The binder covered a largely helical surface of a response regulator from Variovorax, where alanines and larger hydrophobic side chains lay among polar and charged residues.

Target sequence: MKTRRGPLRIVYVVDRDESVREGLGRLIDSADFEAQPCASVQEFLELAHWRQAACILLEVSALRDCDAAVRAALRSLADVLPVIALSASDNTADSDLARALGARSFFRKPVDAAALFDAIEWAVHNGNRARHS

The starting design was a 72-residue minibinder: MEEESEEEKEKKIEALIKALKIFEKAAEKFAELFLEDIKNGDINPEEVLEKFRKFLENFEEAFKELMKEIKQ

Its first helix lay against target residues including Trp50, Ala69, Ala73 and Val80, and its second against the target's Ala72, Ser76 and Leu77. All structures and outcomes here were computed, and none came from measurement. Each variant was made from, and compared with, the best design so far, called the parent sequence. Substitutions always refer to the binder.

## Variant 1: A62L

A62L ranked about level with the parent sequence and was not kept. On the second helix, alanine had touched the target's Ala72, whereas the longer leucine met Ala68 and Ala69. The binder shifted, gaining some contacts and losing others, which may have cancelled out.

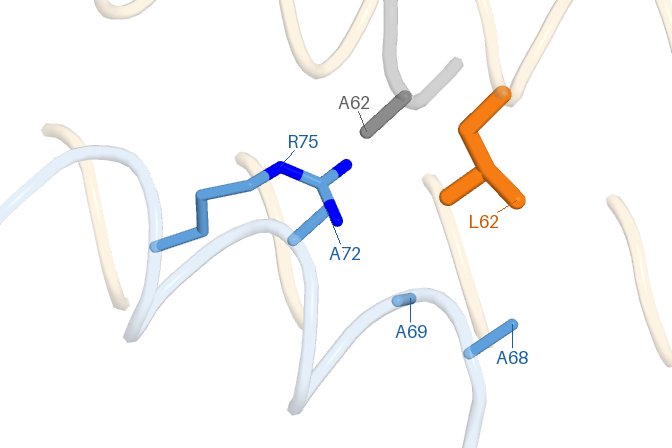
A62L near target Ala68, Ala69 and Ala72, with the old side chain gray, the new one orange and target residues blue. Throughout, dashed lines are the polar contacts of just the one model drawn; only those that persist from model to model count as bonds in the text.

## Variant 2: K29M

The predicted effect of K29M was neutral, so lysine stayed. This first-helix residue had hydrogen-bonded to the target backbone at Leu47 and Ala48 and rested on Trp50. Methionine lay against the target's Phe44, Trp50 and Leu77, suggesting an even trade of hydrogen bonds for hydrophobic contact.

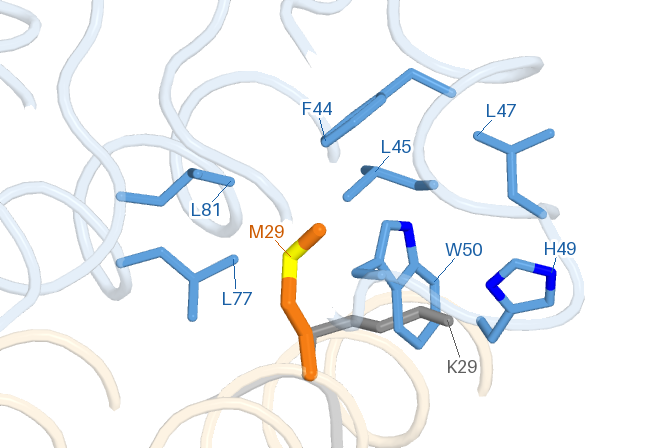
K29M with target Phe44, Leu47, Trp50 and Leu77.

## Variant 3: I22V

I22V left the ranking essentially unchanged and was not adopted. From the first helix, isoleucine had contacted the target's Ala69 and Val70, while valine contacted Ala69 and Ala73. Either branched side chain seemed to suit this nonpolar patch.

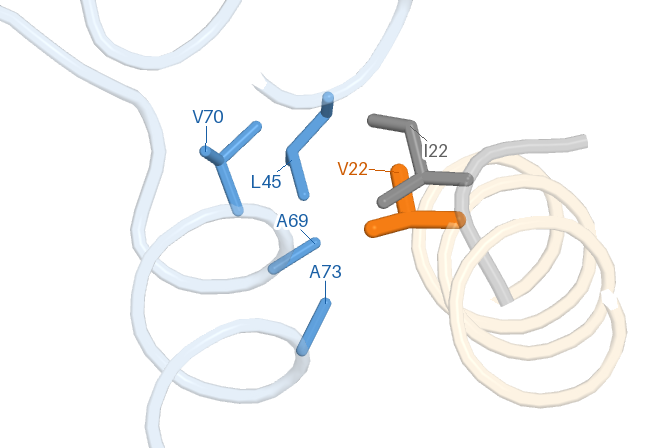
I22V beside target Ala69, Val70 and Ala73.

## Variant 4: E36D and N40D

Together, E36D and N40D ranked better and entered the parent sequence. Late in the first helix, the binder's Asp36 settled against target Arg51, which glutamate had only grazed, and position 40 gained a marginal contact with target Arg5. The binder's Glu32 also formed hydrogen bonds to target His49 and the Trp50 backbone. Short acidic side chains plausibly suited this basic edge, but neither substitution was tested alone.

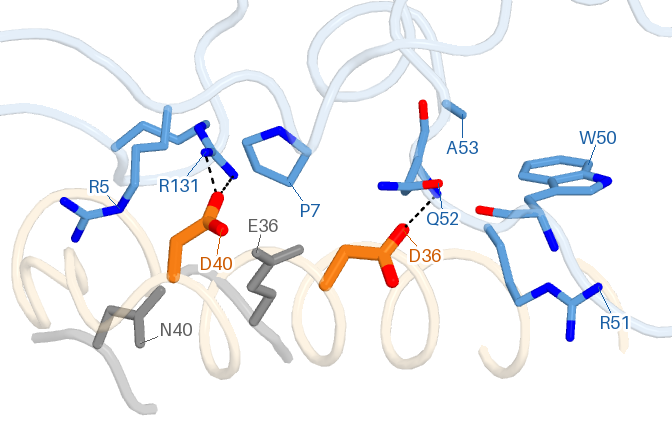
E36D and N40D with target Arg5, Trp50 and Arg51.

## Variant 5: L33V

L33V had a negative predicted effect and was dropped. Leucine had reached from the first helix to the target's Val80 and Arg129, but valine only brushed Val80, probably because it was too short to span the gap.

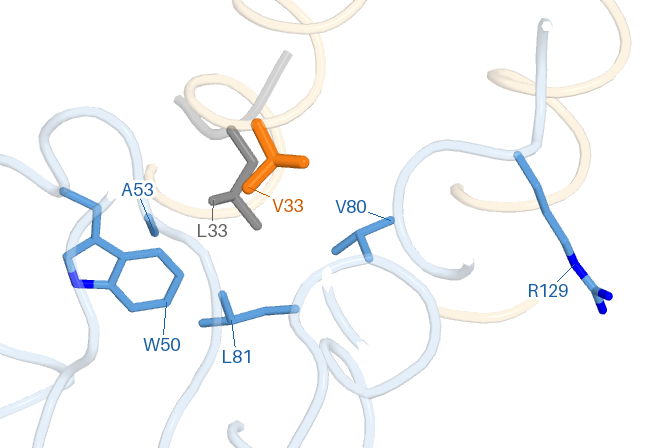
L33V near target Trp50, Val80 and Arg129.

## Variant 6: F55W and L66N

The variant carrying F55W and L66N ranked far worse and was discarded. On the binder's second helix, Phe55 had covered target Ser76 and Leu77, and Leu66 had touched target Ala69. The new complex could not be modelled reliably. Crowding by tryptophan or the loss of a nonpolar contact to asparagine could each have contributed.

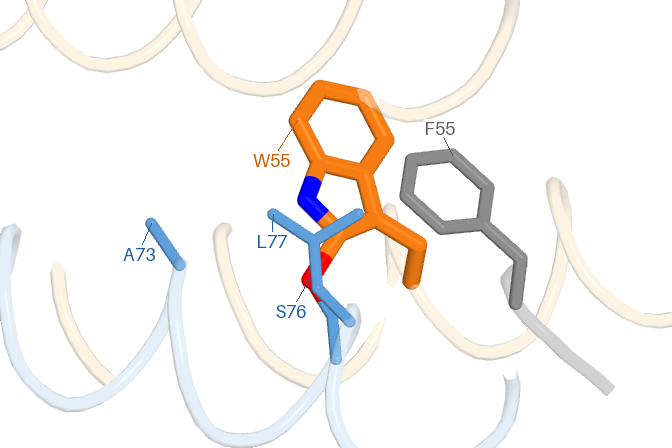
F55W with target Ala73, Ser76 and Leu77.

## Variant 7: L33R and N44P

L33R with N44P ranked worse, and neither was retained. Arginine gave up leucine's contacts with target Val80 and Arg129 for hydrogen bonds to Asn128 and the Ala53 backbone. These may have been a poor replacement for hydrophobic packing. Binder position 44 made no lasting target contact either way, although proline could have altered its loop.

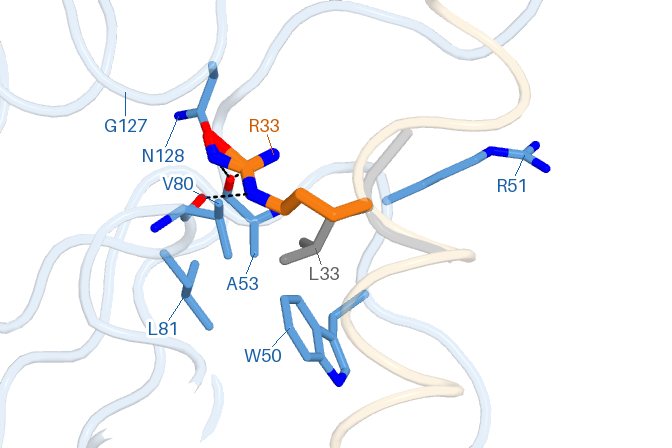
L33R among target Ala53, Val80 and Asn128.

## Variant 8: A26K and D40P

The predicted effect of A26K plus D40P was strongly negative, leaving the parent sequence in place. The binder's Ala26 had sat against target Ala73, while its Asp40 had skimmed target Arg5. No dependable placement emerged for the variant. Lysine may have been too large for a close approach, or proline may have disturbed the first helix.

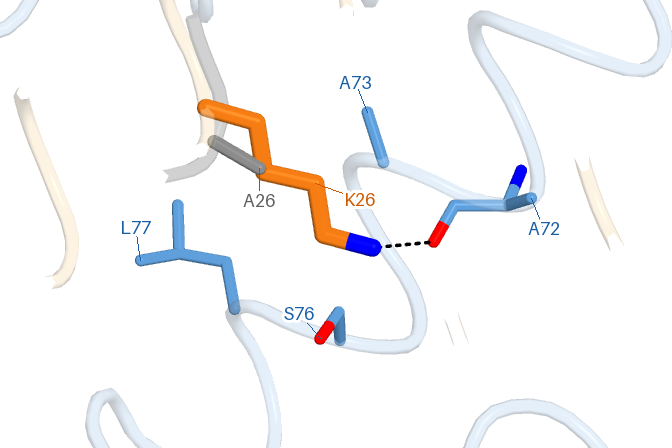
A26K near target Ala73, Ser76 and Leu77.

## Variant 9: D37S

D37S ranked worse and was set aside. Aspartate on the first helix had formed salt bridges with the target's Arg129 and Arg131, whereas serine held no stable contact. The binder moved, and its Ile22 and Ala26 lost contacts too, suggesting that the charge pairing had helped position the helix.

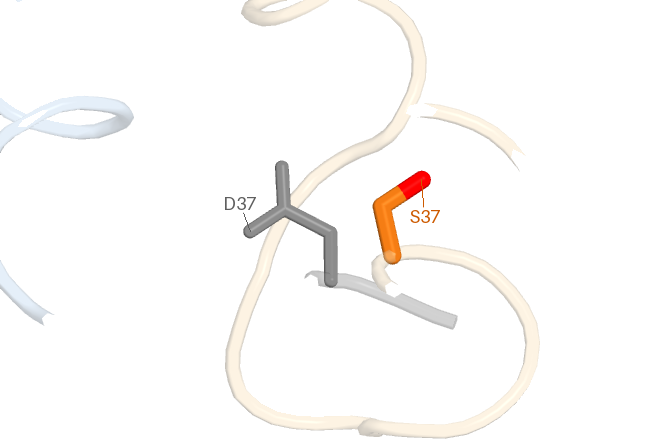
D37S with the old binder overlaid on the new pose and no target residue near enough to draw.

## Variant 10: F55L

For F55L the predicted effect was negative, and phenylalanine remained. Leucine still touched target Ser76 and Leu77, so the local partners did not explain the result. Elsewhere, hydrogen bonds to target His49 and Asp79 disappeared, perhaps because the smaller side chain seated the helices differently.

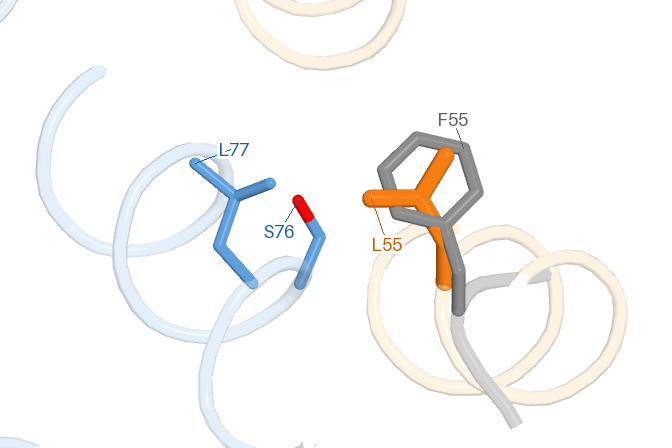
F55L beside target Ser76 and Leu77.

## Variant 11: L33N

L33N ranked far worse and was not carried forward. Where leucine had lain against target Val80 and Arg129, asparagine gave no trustworthy model of the complex. The two side chains are similar in size, so the likely cost was putting a polar amide against a hydrophobic surface.

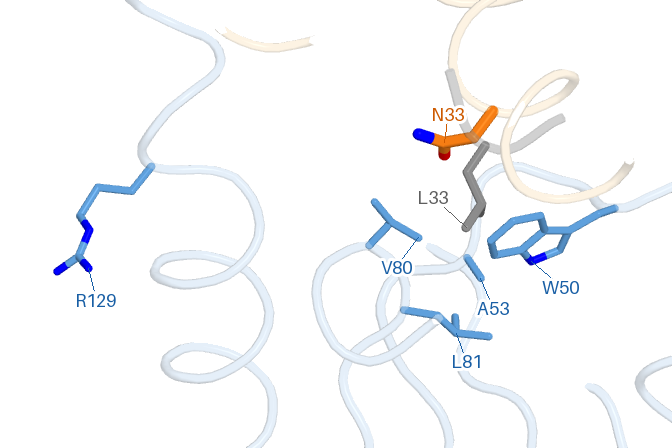
L33N with target Trp50, Val80 and Arg129.

## Variant 12: D37Y and D42Y

Combining D37Y and D42Y had a large negative predicted effect, and both were dropped. The binder's Asp37 had paired with target Arg129 and Arg131, while its loop residue Asp42 had no regular partner. The variant's position on the target was uncertain. Losing the salt bridges probably mattered, as with D37S, but the two tyrosines' effects could not be separated.

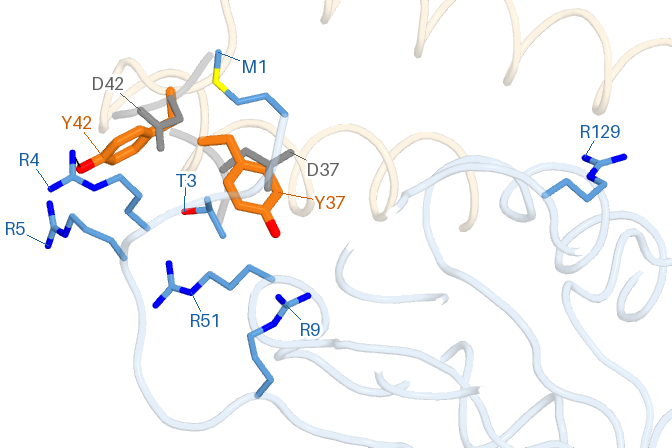
D37Y and D42Y with target Arg5, Arg51 and Arg129.

## Variant 13: A26T

A26T ranked far better and became the parent sequence. Threonine touched target Ala73 just as alanine had, but the binder shifted. On its second helix, Asn58 gained contact with target Ala72 and a hydrogen bond to target Ser76, and its Phe59 reached target Ala69. Some first-helix contacts were lost. The modest extra bulk may have favored an orientation that engaged the second helix more fully.

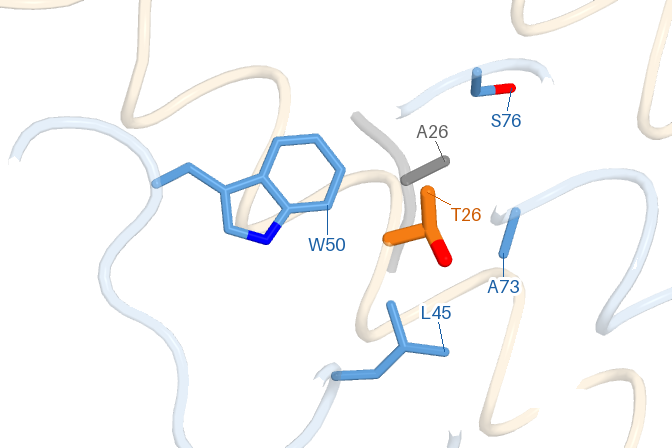
A26T near target Trp50, Ala73 and Ser76.

## Variant 14: D36Y and F59L

With D36Y and F59L the design ranked far worse, so neither was kept. Tyrosine still touched target Arg51 but could not preserve aspartate's salt bridge. Leucine lost the contacts that phenylalanine had made across target Ala69, Ala72 and Ala73, whose small side chains presumably left room for a broad ring. Either loss could have driven the decline.

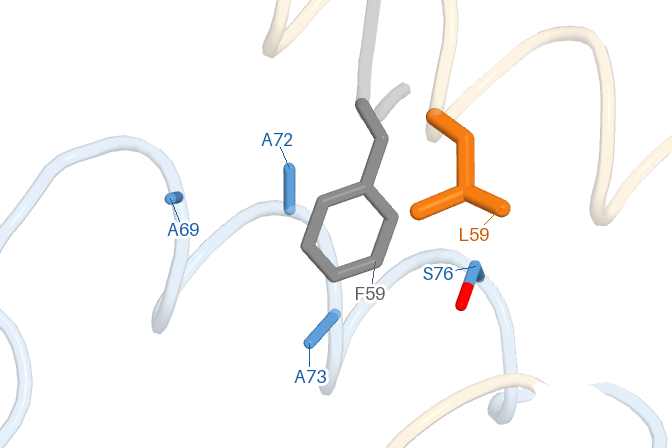
F59L with target Ala69, Ala72 and Ala73.

## Variant 15: L33I

The predicted effect of L33I was strongly negative, and leucine stayed. In this parent sequence, leucine contacted target Trp50, Arg51 and Val80, and its backbone hydrogen-bonded to Arg51. Isoleucine kept only Val80, and new salt bridges to target Arg131 did not compensate. Since the two residues are isomers, the position of the branch apparently mattered as well as hydrophobicity.

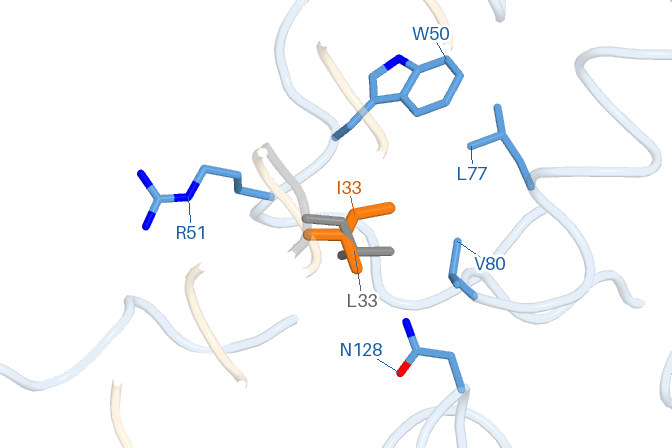
L33I beside target Trp50, Arg51 and Val80.

## Variant 16: F30V and E32Y

F30V paired with E32Y ranked worse and was abandoned. On the first helix, valine preserved phenylalanine's contact with target Val80, while tyrosine lost glutamate's faint contact with target Arg51. The binder shifted, separating its Thr26 from target Ala73. Removing the ring at position 30 may have unsettled the packing, though no variant isolated that substitution.

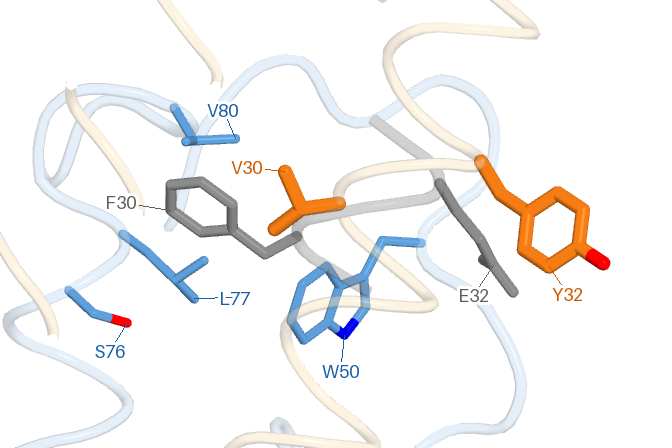
F30V and E32Y with target Trp50, Leu77 and Val80.

## Variant 17: K25I and K51H

K25I and K51H had a positive predicted effect, and both joined the parent sequence. Isoleucine kept lysine's contact with target Leu45, offering it a wholly nonpolar partner. On the second helix, histidine stayed against target Val80 and hydrogen-bonded to target Asp79, where lysine had bonded to that residue's backbone. The binder's Phe30 also gained contact with target Trp50. The gain could have come from either substitution or both.

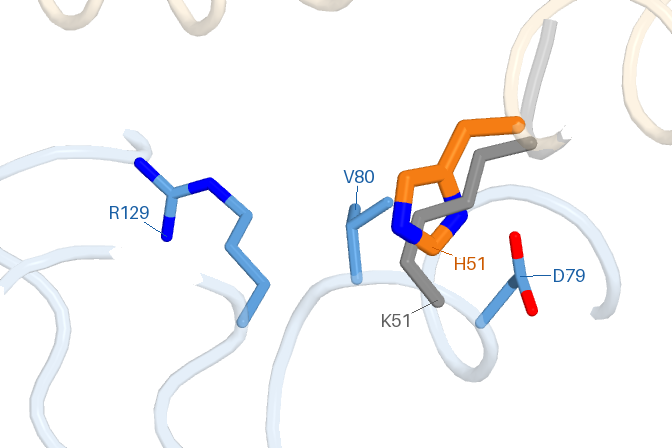
K51H near target Asp79, Val80 and Arg129.

## Variant 18: S5T and K21R

S5T with K21R made no appreciable difference to the ranking, and the parent sequence stood. Neither the loop position 5 nor the first-helix position 21 engaged the target consistently before or after, which fitted a neutral result for two conservative substitutions.

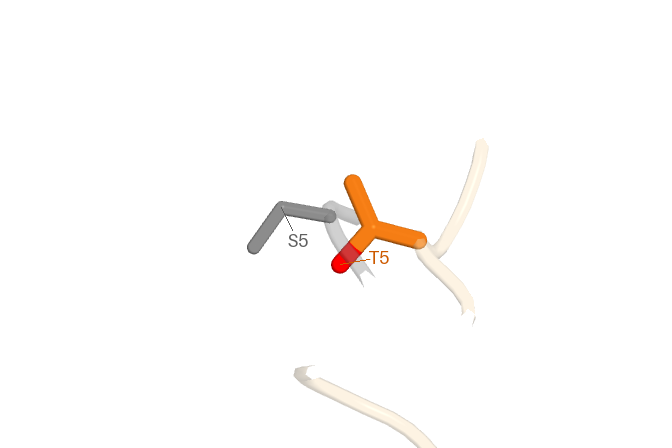
S5T, with no target residue close enough to be shown.

## What the predictions favored

The best design was variant 17, which carried K25I, A26T, E36D, N40D and K51H. It ranked far better than the start, and its interface was predicted with confidence.

Final sequence: MEEESEEEKEKKIEALIKALKIFEITAEKFAELFLDDIKDGDINPEEVLEHFRKFLENFEEAFKELMKEIKQ

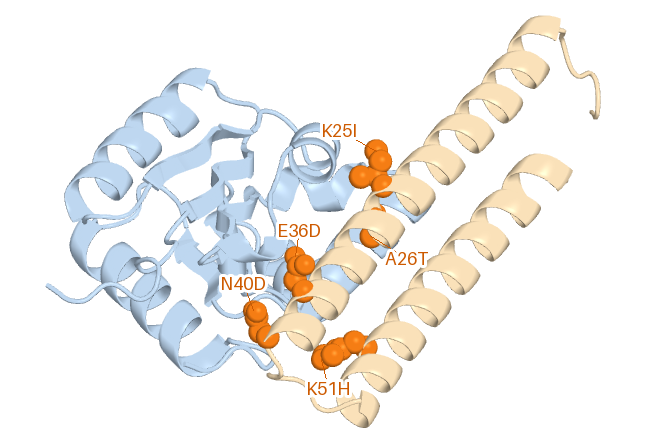
The final complex, with the target pale blue, the binder pale orange and side chains that differ from the start as orange spheres.

The predictions favored a binder with a closely fitted hydrophobic center: leucine at position 33 against target Trp50 and Val80, threonine at 26 against target Ala73, and phenylalanine at 55. Paired substitutions gave more tentative support for phenylalanine at 30 and 59, isoleucine at 25 and histidine at 51. Binder positions 22, 29 and 62 tolerated the nonpolar alternatives tried.

At the edge, the models favored acidic side chains facing arginines. The binder's Asp37 had the clearest support and ended in salt bridges with target Arg51 and Arg129, while its Asp36 and Asp40 also met target Arg51. The predictions argued against polar or beta-branched residues at 33, a smaller side chain at 55 and removing the charge at 37, and, less certainly, against lysine at 26 or proline in the first helix.